# Design review: a nanobody against NTF2-related export protein

## The starting design and how it sits

The target is NTF2-related export protein: MATVDFRTHVDQSCRYSEEFVNIYYDCMDKKRRNLTRLYLDKATLVWNGNAVSGQEALGEFFESLPSSDKFERSTYSFSEQATQGQTTLLVITGGTVKFEGNKQRFFNQNFLLTAQATPNNDQPVWKIASDCFRFQDWNS

The starting binder is a nanobody (VHH): QVQLVESGGGLVQPGGSLRLSCAASGFTPSTSNMNWVRQPPGKGLEWVSGINGVLKITVYADSVEGRFTIIRDNDKKMVYLQMTSLKTEDTAVYYCAKDKFEIFSSDVEELQHEGQGTQVTVSS

Backbone model:
């Protein structure tokens, strides 16, 4: 019983993390107006040390970025269920990206995802509670 | 066998609202990726919206974002598309679609639609 519960938990965390990463970076590359809806209303993005908070500010920020060309990333995830009935998932990514007009750069990005209950829905919706993005100046 | 039956289309004036329905069978729609695609007159299929099966994240084409809402009803095995602020450019046959490869995708070539679709016509 305990072994099955542990293995099921790890498998779900991997699946959820990979599906989230595919959706997120596809939106960043091709459907950028969707990005703000992936964030909680009070979520904060820290982009290279600069904080961006709120739906309007996030939308303006994402639209101001150059078009991105093919995010290539690796995914690492860690699931942590909070007491108080809130489930969270830490998603860690790293890889390379090329923004239009710029050379290819390494980056890392950390997302804290949380499952949000909805009033008329029996299944929660996952959203970003916090996000930290940074270009890397060196290979790790 | 996957079966998808669309309904709810009709004639509506610009600015109007309409709700499309998709009855799904032959798979578990509550954990599956579900999508709406449309075919405007004289054009190919284009992806409109999708809902991810496990994360319940909704994603929309830029042309409909903010106006359309995809909704899943697990008890009834239904997927809906709530459309508001309709424009003449939204005129199309709308289809409900499931992903072919068990991977969420907005690429219409990776989606399968089995129904006849439902016509939405937006005109004054």
């Amino acid at each position: 019983m305990a072994t099955v519960d542990f293995r099921t938990h790890v498998d779900q965390s991997c699946r959820y993390s990979e599906e989230f990463v595919n959706i997120y970076y596809d939106c960043m590359d091709k459907k950028r107006r969707n990005l703000t809806r992936l964030y909680l209303d009070k979520a904060t993005l820290v982009w290279n040390g600069n904080a961006v908070s709120g739906q309007e500010a996030l939308g303006e920020f994402f639209e101001s970025l150059p078009s991105s060309d093919k995010f290539e990333r690796s995914t690492y995830s860690f699931s942590e269920q909070a007491t108080q009935g809130q489930t969270t998932l830490l998603v860690i990514t790293g890889g390379t990206v090329k923004f239009e007009g710029n050379k290819q750069r390494f980056f890392n990005q950390n997302f804290l995802l949380t499952a949000q209950a909805t009033p008329n829905n029996d299944q929660p919706v996952w959203k970003i509670a916090s996000d930290c993005f940074r270009f890397q100046d060196w290979n790790s | 066998q996957v079966q998808l039956v669309e309904s709810g289309g009709g004639l509506v004036q610009p600015g109007g609202s309409l709700r499309l329905s998709c009855a799904a069978s032959g798979f578990t729609p509550s954990t599956s990726n579900m999508n709406w695609v449309r075919q405007p007159p004289g054009k190919g299929l284009e992806w409109v919206s999708g809902i991810n099966g496990v994360l319940k994240i909704t994603v929309y084409a830029d042309s409909v974002e903010g106006r359309f809402t995809i909704i899943r009803d697990n008890d009834k095995k239904m997927v809906y598309l709530q459309m508001t602020s309709l424009k003449t450019e939204d005129t199309a046959v709308y289809y409900c679609a499931k992903d072919k490869f068990e991977i969420f995708s907005s690429d219409v070539e990776e989606l399968q639609h089995e129904g006849q679709g439902t016509q939405v016509t937006v005109s004054s």

All structures and binding outcomes here are computed, and none has been measured. Residues are numbered sequentially along each chain, not by an antibody scheme.

The binder's second hypervariable loop lies against a helical face of the target. Binder L55 rests among target Y16, E19, F20 and W126, and its backbone hydrogen-bonds to that of W126, a strand residue. Binder N52 and V54 meet target E19, while binder K56 reaches target Q123 and V125. Further along, binder V59 sits against target C27 and N34, binder E65 forms salt bridges with target R33 and R37, and binder S106 hydrogen-bonds to target K31. This design is the current lead at the outset.

## The site around target Y16, E19 and W126

Per the model, binding after L55H falls far below that of the current lead. The mutant has no reliable pose, so its contacts cannot be read. A polar imidazole is plausibly a poor substitute for leucine among the target's aromatic rings.

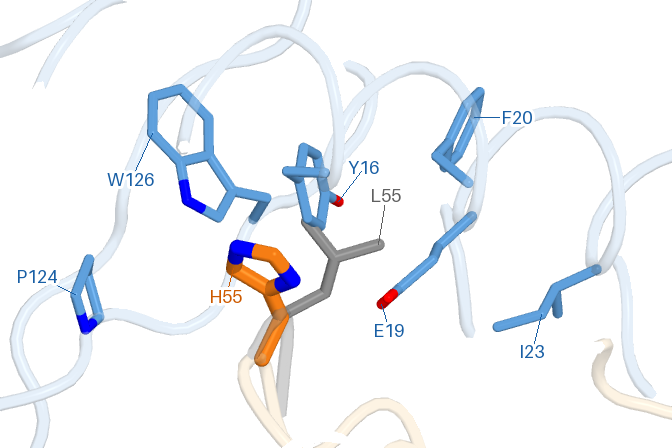
L55H beside target Y16, E19, F20 and W126, with the old side chain in gray, the new one in orange and target residues in blue. Each close-up shows one of several predicted models, with close polar atoms joined by dashes; the text counts only contacts that most of the models share.

Carrying L55R, the binder is predicted to bind far worse than the current lead. The model cannot place it with confidence. Arginine would bring a long, charged side chain into a largely nonpolar site, a cost that nearby target E19 apparently does not offset.

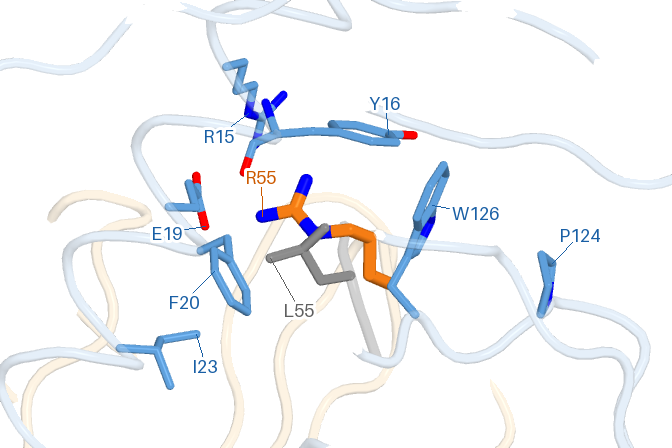
L55R laid onto the earlier design's pose, with target R15, Y16, E19, F20 and W126.

With L55W+V59Y, predicted binding goes down sharply. Both edits enlarge side chains that already touch the target, at its aromatic site and at C27 and N34 respectively. Crowding is a reasonable guess, but the pose is uncertain and neither edit can be blamed alone.

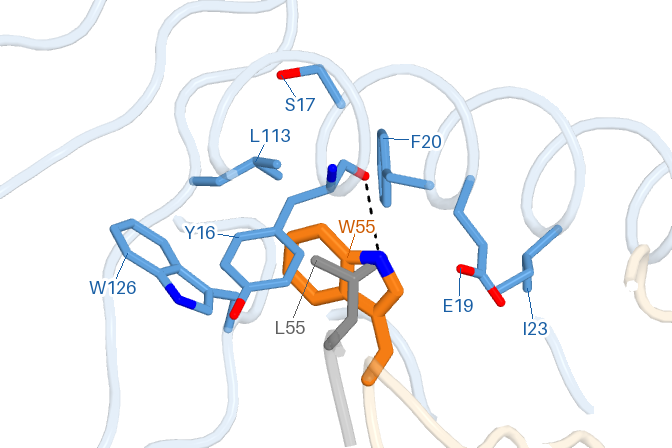
L55W among target Y16, E19, F20, L113 and W126.

The modeled complex suggests that S30A+L55V loosens binding relative to the current lead. Binder A30 loses serine's glancing contact with target Q123. V55 still touches target Y16, E19 and W126, but loses F20 and the backbone bond to W126. Binder I57 picks up target F20, and contacts appear at target D26 and K30, while polar links to target Q123, R33 and K31 disappear. Valine may be too short for the site, though its effect is not isolated.

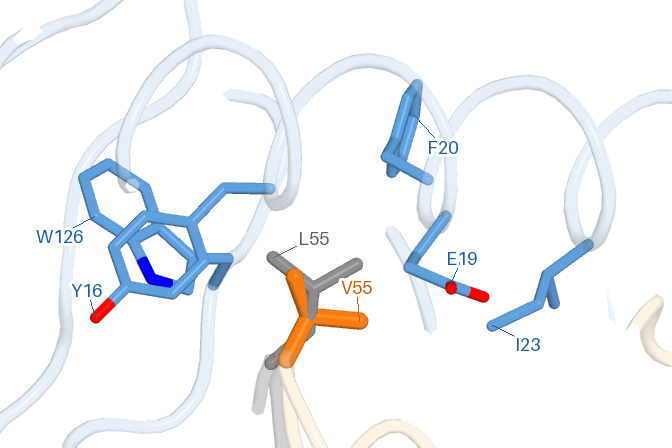
L55V with target Y16, E19, F20, I23 and W126.

Given L55F, expected binding drops steeply, and no dependable pose emerges. Phenylalanine is hydrophobic like leucine, so the result suggests that the site also selects for size and shape.

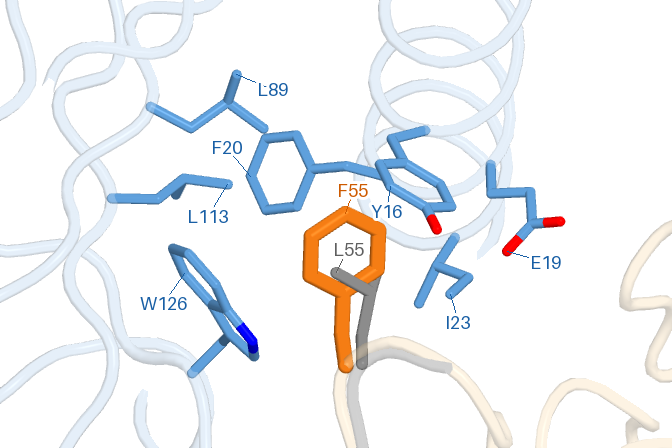
L55F among target Y16, F20, L89, L113 and W126.

Per the model, binding after V54R moves upward. Arginine keeps valine's contacts with target R15, Y16 and E19 and adds a salt bridge to E19. That pairing appears to outweigh the closeness of positively charged target R15. This mutant becomes the current lead.

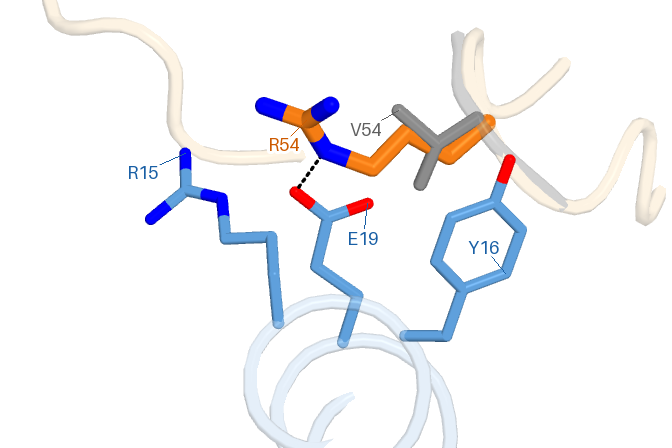
V54R beside target R15, Y16 and E19.

## The helical face and its periphery

Carrying V59S, the binder is expected to bind far worse than the current lead. Valine lies against target C27 and N34, whereas the serine mutant has no trustworthy pose. The smaller, polar side chain probably gives up useful nonpolar packing.

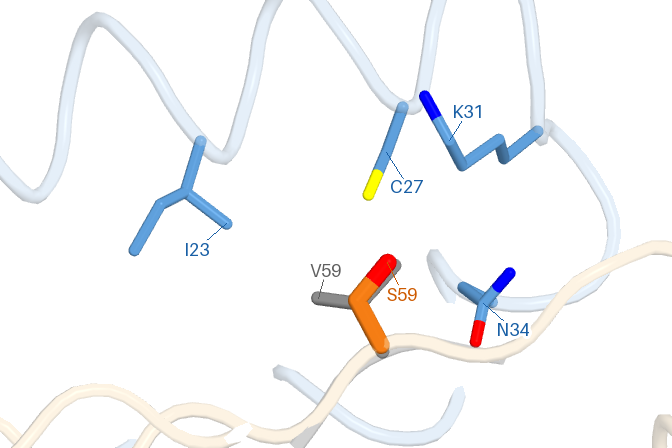
V59S laid onto the earlier design's pose, with target I23, C27, K31 and N34.

With L55A+E102W, computed binding goes down a long way, and the binder's placement is unresolved. Alanine removes most of the side chain that fills the target's aromatic site, while binder E102 has no consistent contact to lose. The shortening is the likelier cause, but the tryptophan may contribute.

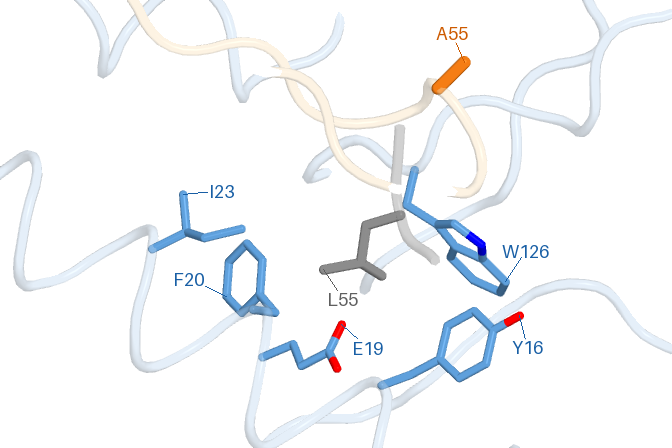
L55A laid onto the earlier design's pose, with target Y16, E19, F20 and W126.

The modeled complex suggests that P29F tightens binding. Neither residue at this position makes steady contact with the target, although binder N74 now touches and hydrogen-bonds to target Q123. Replacing proline may let the neighboring loops settle differently, but direct contacts do not explain the gain. P29F joins V54R in the current lead.

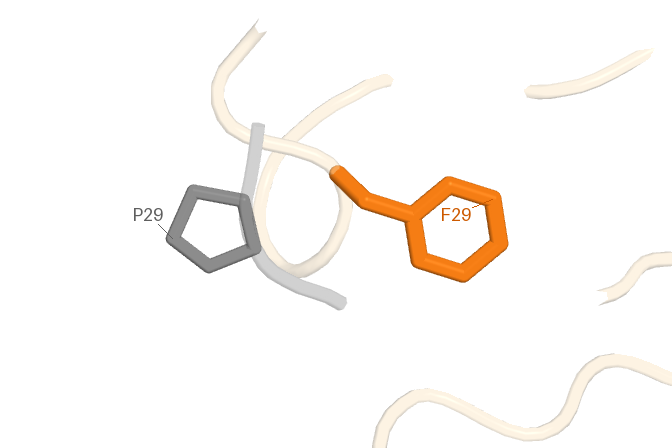
P29F on the binder, with no target residue close enough to be drawn.

Given N52S, predicted binding stays about level. Serine keeps the hydrogen bond to target E19 and leans on that residue instead of I23. The backbones of binder R54 and L55 gain hydrogen bonds to E19, while R54 loses its salt bridge and binder K56 leaves target V125. These exchanges seem to cancel, and the current lead keeps N52.

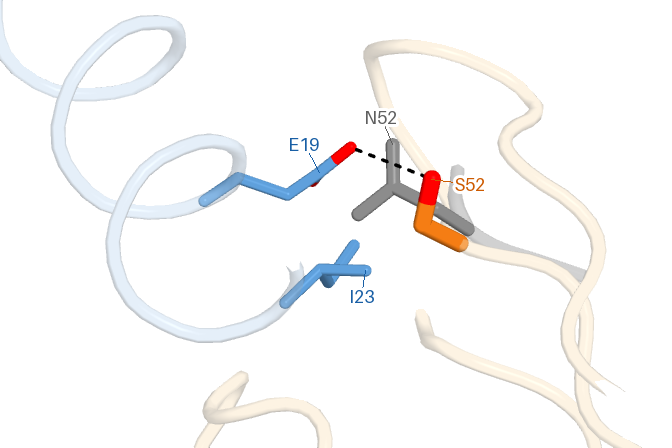
N52S beside target E19 and I23.

Per the model, binding after S106Y moves downward. Tyrosine trades serine's hydrogen bond to target K31 for one to D26 and lies against target D26, K30 and K31. The added contact brings no benefit, perhaps because the bond to K31 or a small side chain matters more.

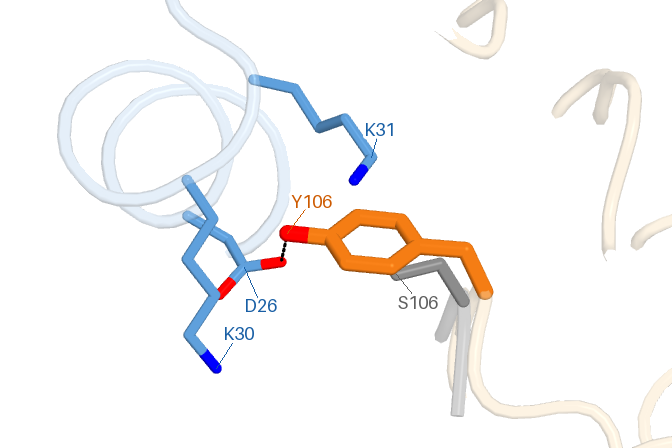
S106Y beside target D26, K30 and K31.

## The binder's second loop and its partners

Carrying N52L+R54K, the binder is predicted to bind far worse than the current lead. No credible pose is found. Leucine cannot make asparagine's side-chain hydrogen bond to target E19, and lysine, though still positive, may not reproduce arginine's salt bridge there. Either or both could be responsible.

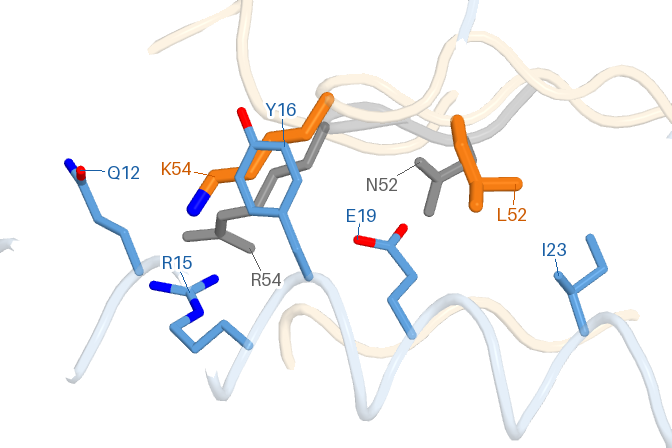
N52L+R54K with target R15, Y16, E19 and I23.

With L55E+V59K, expected binding goes down heavily, leaving the pose undetermined. Glutamate would put a negative charge near target E19, and lysine a positive one near target K31, which binder V59 touches in the current lead. Repulsion and lost packing are plausible at both sites.

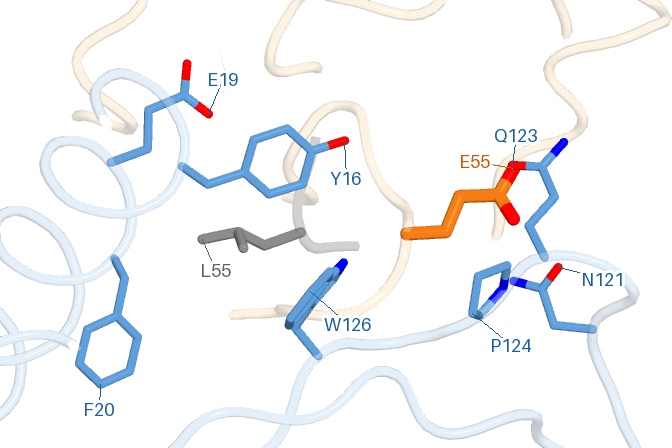
L55E laid onto the earlier design's pose, with target Y16, E19, F20 and W126.

The model suggests that L55S greatly loosens binding, and it offers no firm placement. Serine is too small to crowd target Y16, F20 and W126, so the likely problem is the loss of leucine's hydrophobic bulk.

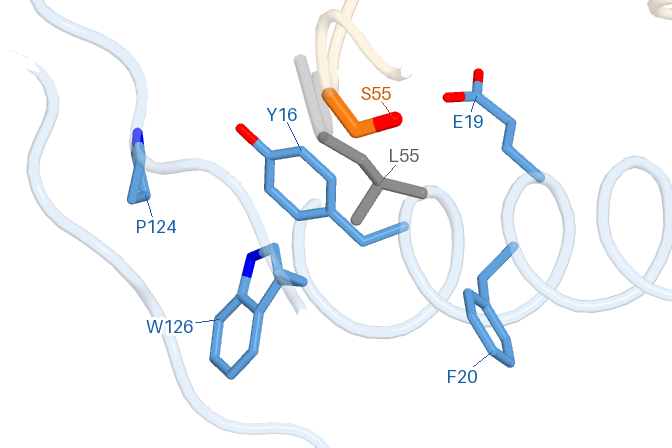
L55S with target Y16, E19, F20, P124 and W126.

Given L55Y+I57K, computed binding drops far below that of the current lead. The pose is too doubtful to interpret. Tyrosine adds a ring where phenylalanine already fares poorly, and lysine replaces an isoleucine that nestles against hydrophobic target I23 and L38. Their effects cannot be separated.

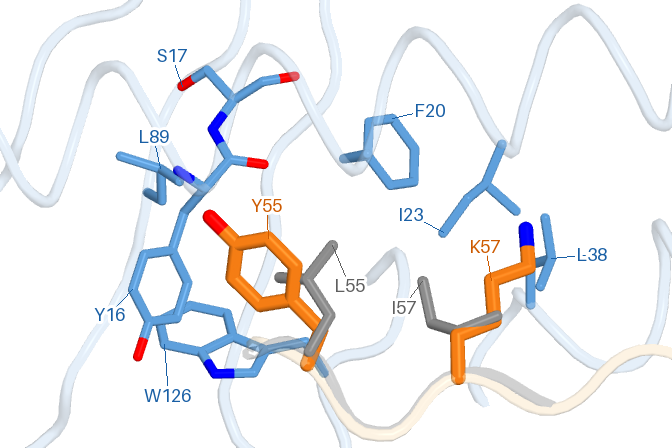
L55Y+I57K laid onto the earlier design's pose, with target Y16, F20, I23, L38 and W126.

## The rims near target Q123 and K31

Per the model, binding after K56N+T58A moves upward. Like lysine, N56 touches target Q123 and V125, and it adds a hydrogen bond to the Q123 backbone. A58 loses threonine's backbone hydrogen bond to target R37 and only grazes N34 and R37. The shorter amide may suit the target loop, but the credit belongs to the pair, and both edits enter the current lead.

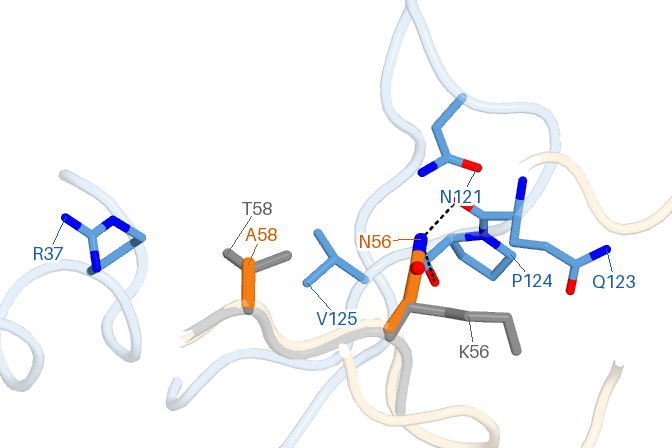
K56N+T58A with target R37, Q123, P124 and V125.

Carrying S106R, the binder is predicted to bind worse than the current lead. Arginine forms a salt bridge with target D26 but gives up the hydrogen bond to target K31. As with tyrosine, reaching D26 with a larger side chain seems a poor trade.

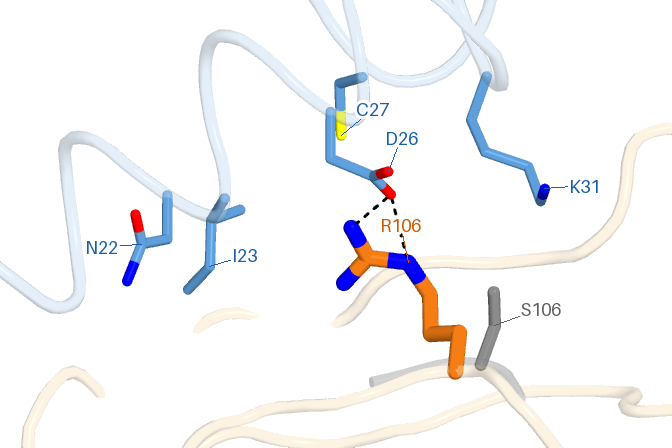
S106R beside target I23, D26, C27 and K31.

## The whole interface

The best design of the series carries P29F+V54R+K56N+A58 in place of the starting residues at those positions, the last from T58A. Its modeled interface is confident, and it is predicted to bind far better than the start.

Its sequence is: QVQLVESGGGLVQPGGSLRLSCAASGFTFSTSNMNWVRQPPGKGLEWVSGINGRLNIAVYADSVEGRFTIIRDNDKKMVYLQMTSLKTEDTAVYYCAKDKFEIFSSDVEELQHEGQGTQVTVSS

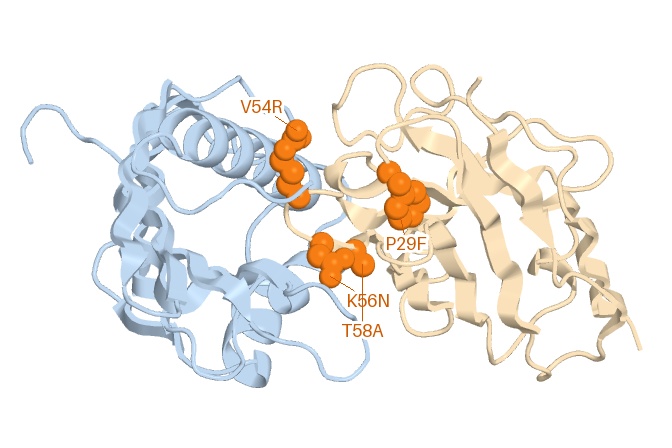
The whole final complex, with the target in pale blue, the binder in pale orange and side chains that differ from the start as orange spheres.

Above all, the predictions favor leucine at binder position 55, fitted among target Y16, F20 and W126 with its backbone bonded to W126. Every mutant that replaces it fares worse. They also favor nonpolar valine at 59 and, on weaker evidence, isoleucine at 57.

Around that core, the predictions favor arginine at binder 54 and a hydrogen-bonding asparagine or serine at 52, both facing target E19, along with serine at 106 facing target K31. Binder N56 and A58 are favored as a pair, and F29 appears to help indirectly. The choices to avoid are aromatic, charged or small residues at 55, serine at 59, and bulky side chains at 106 that abandon the hydrogen bond to target K31.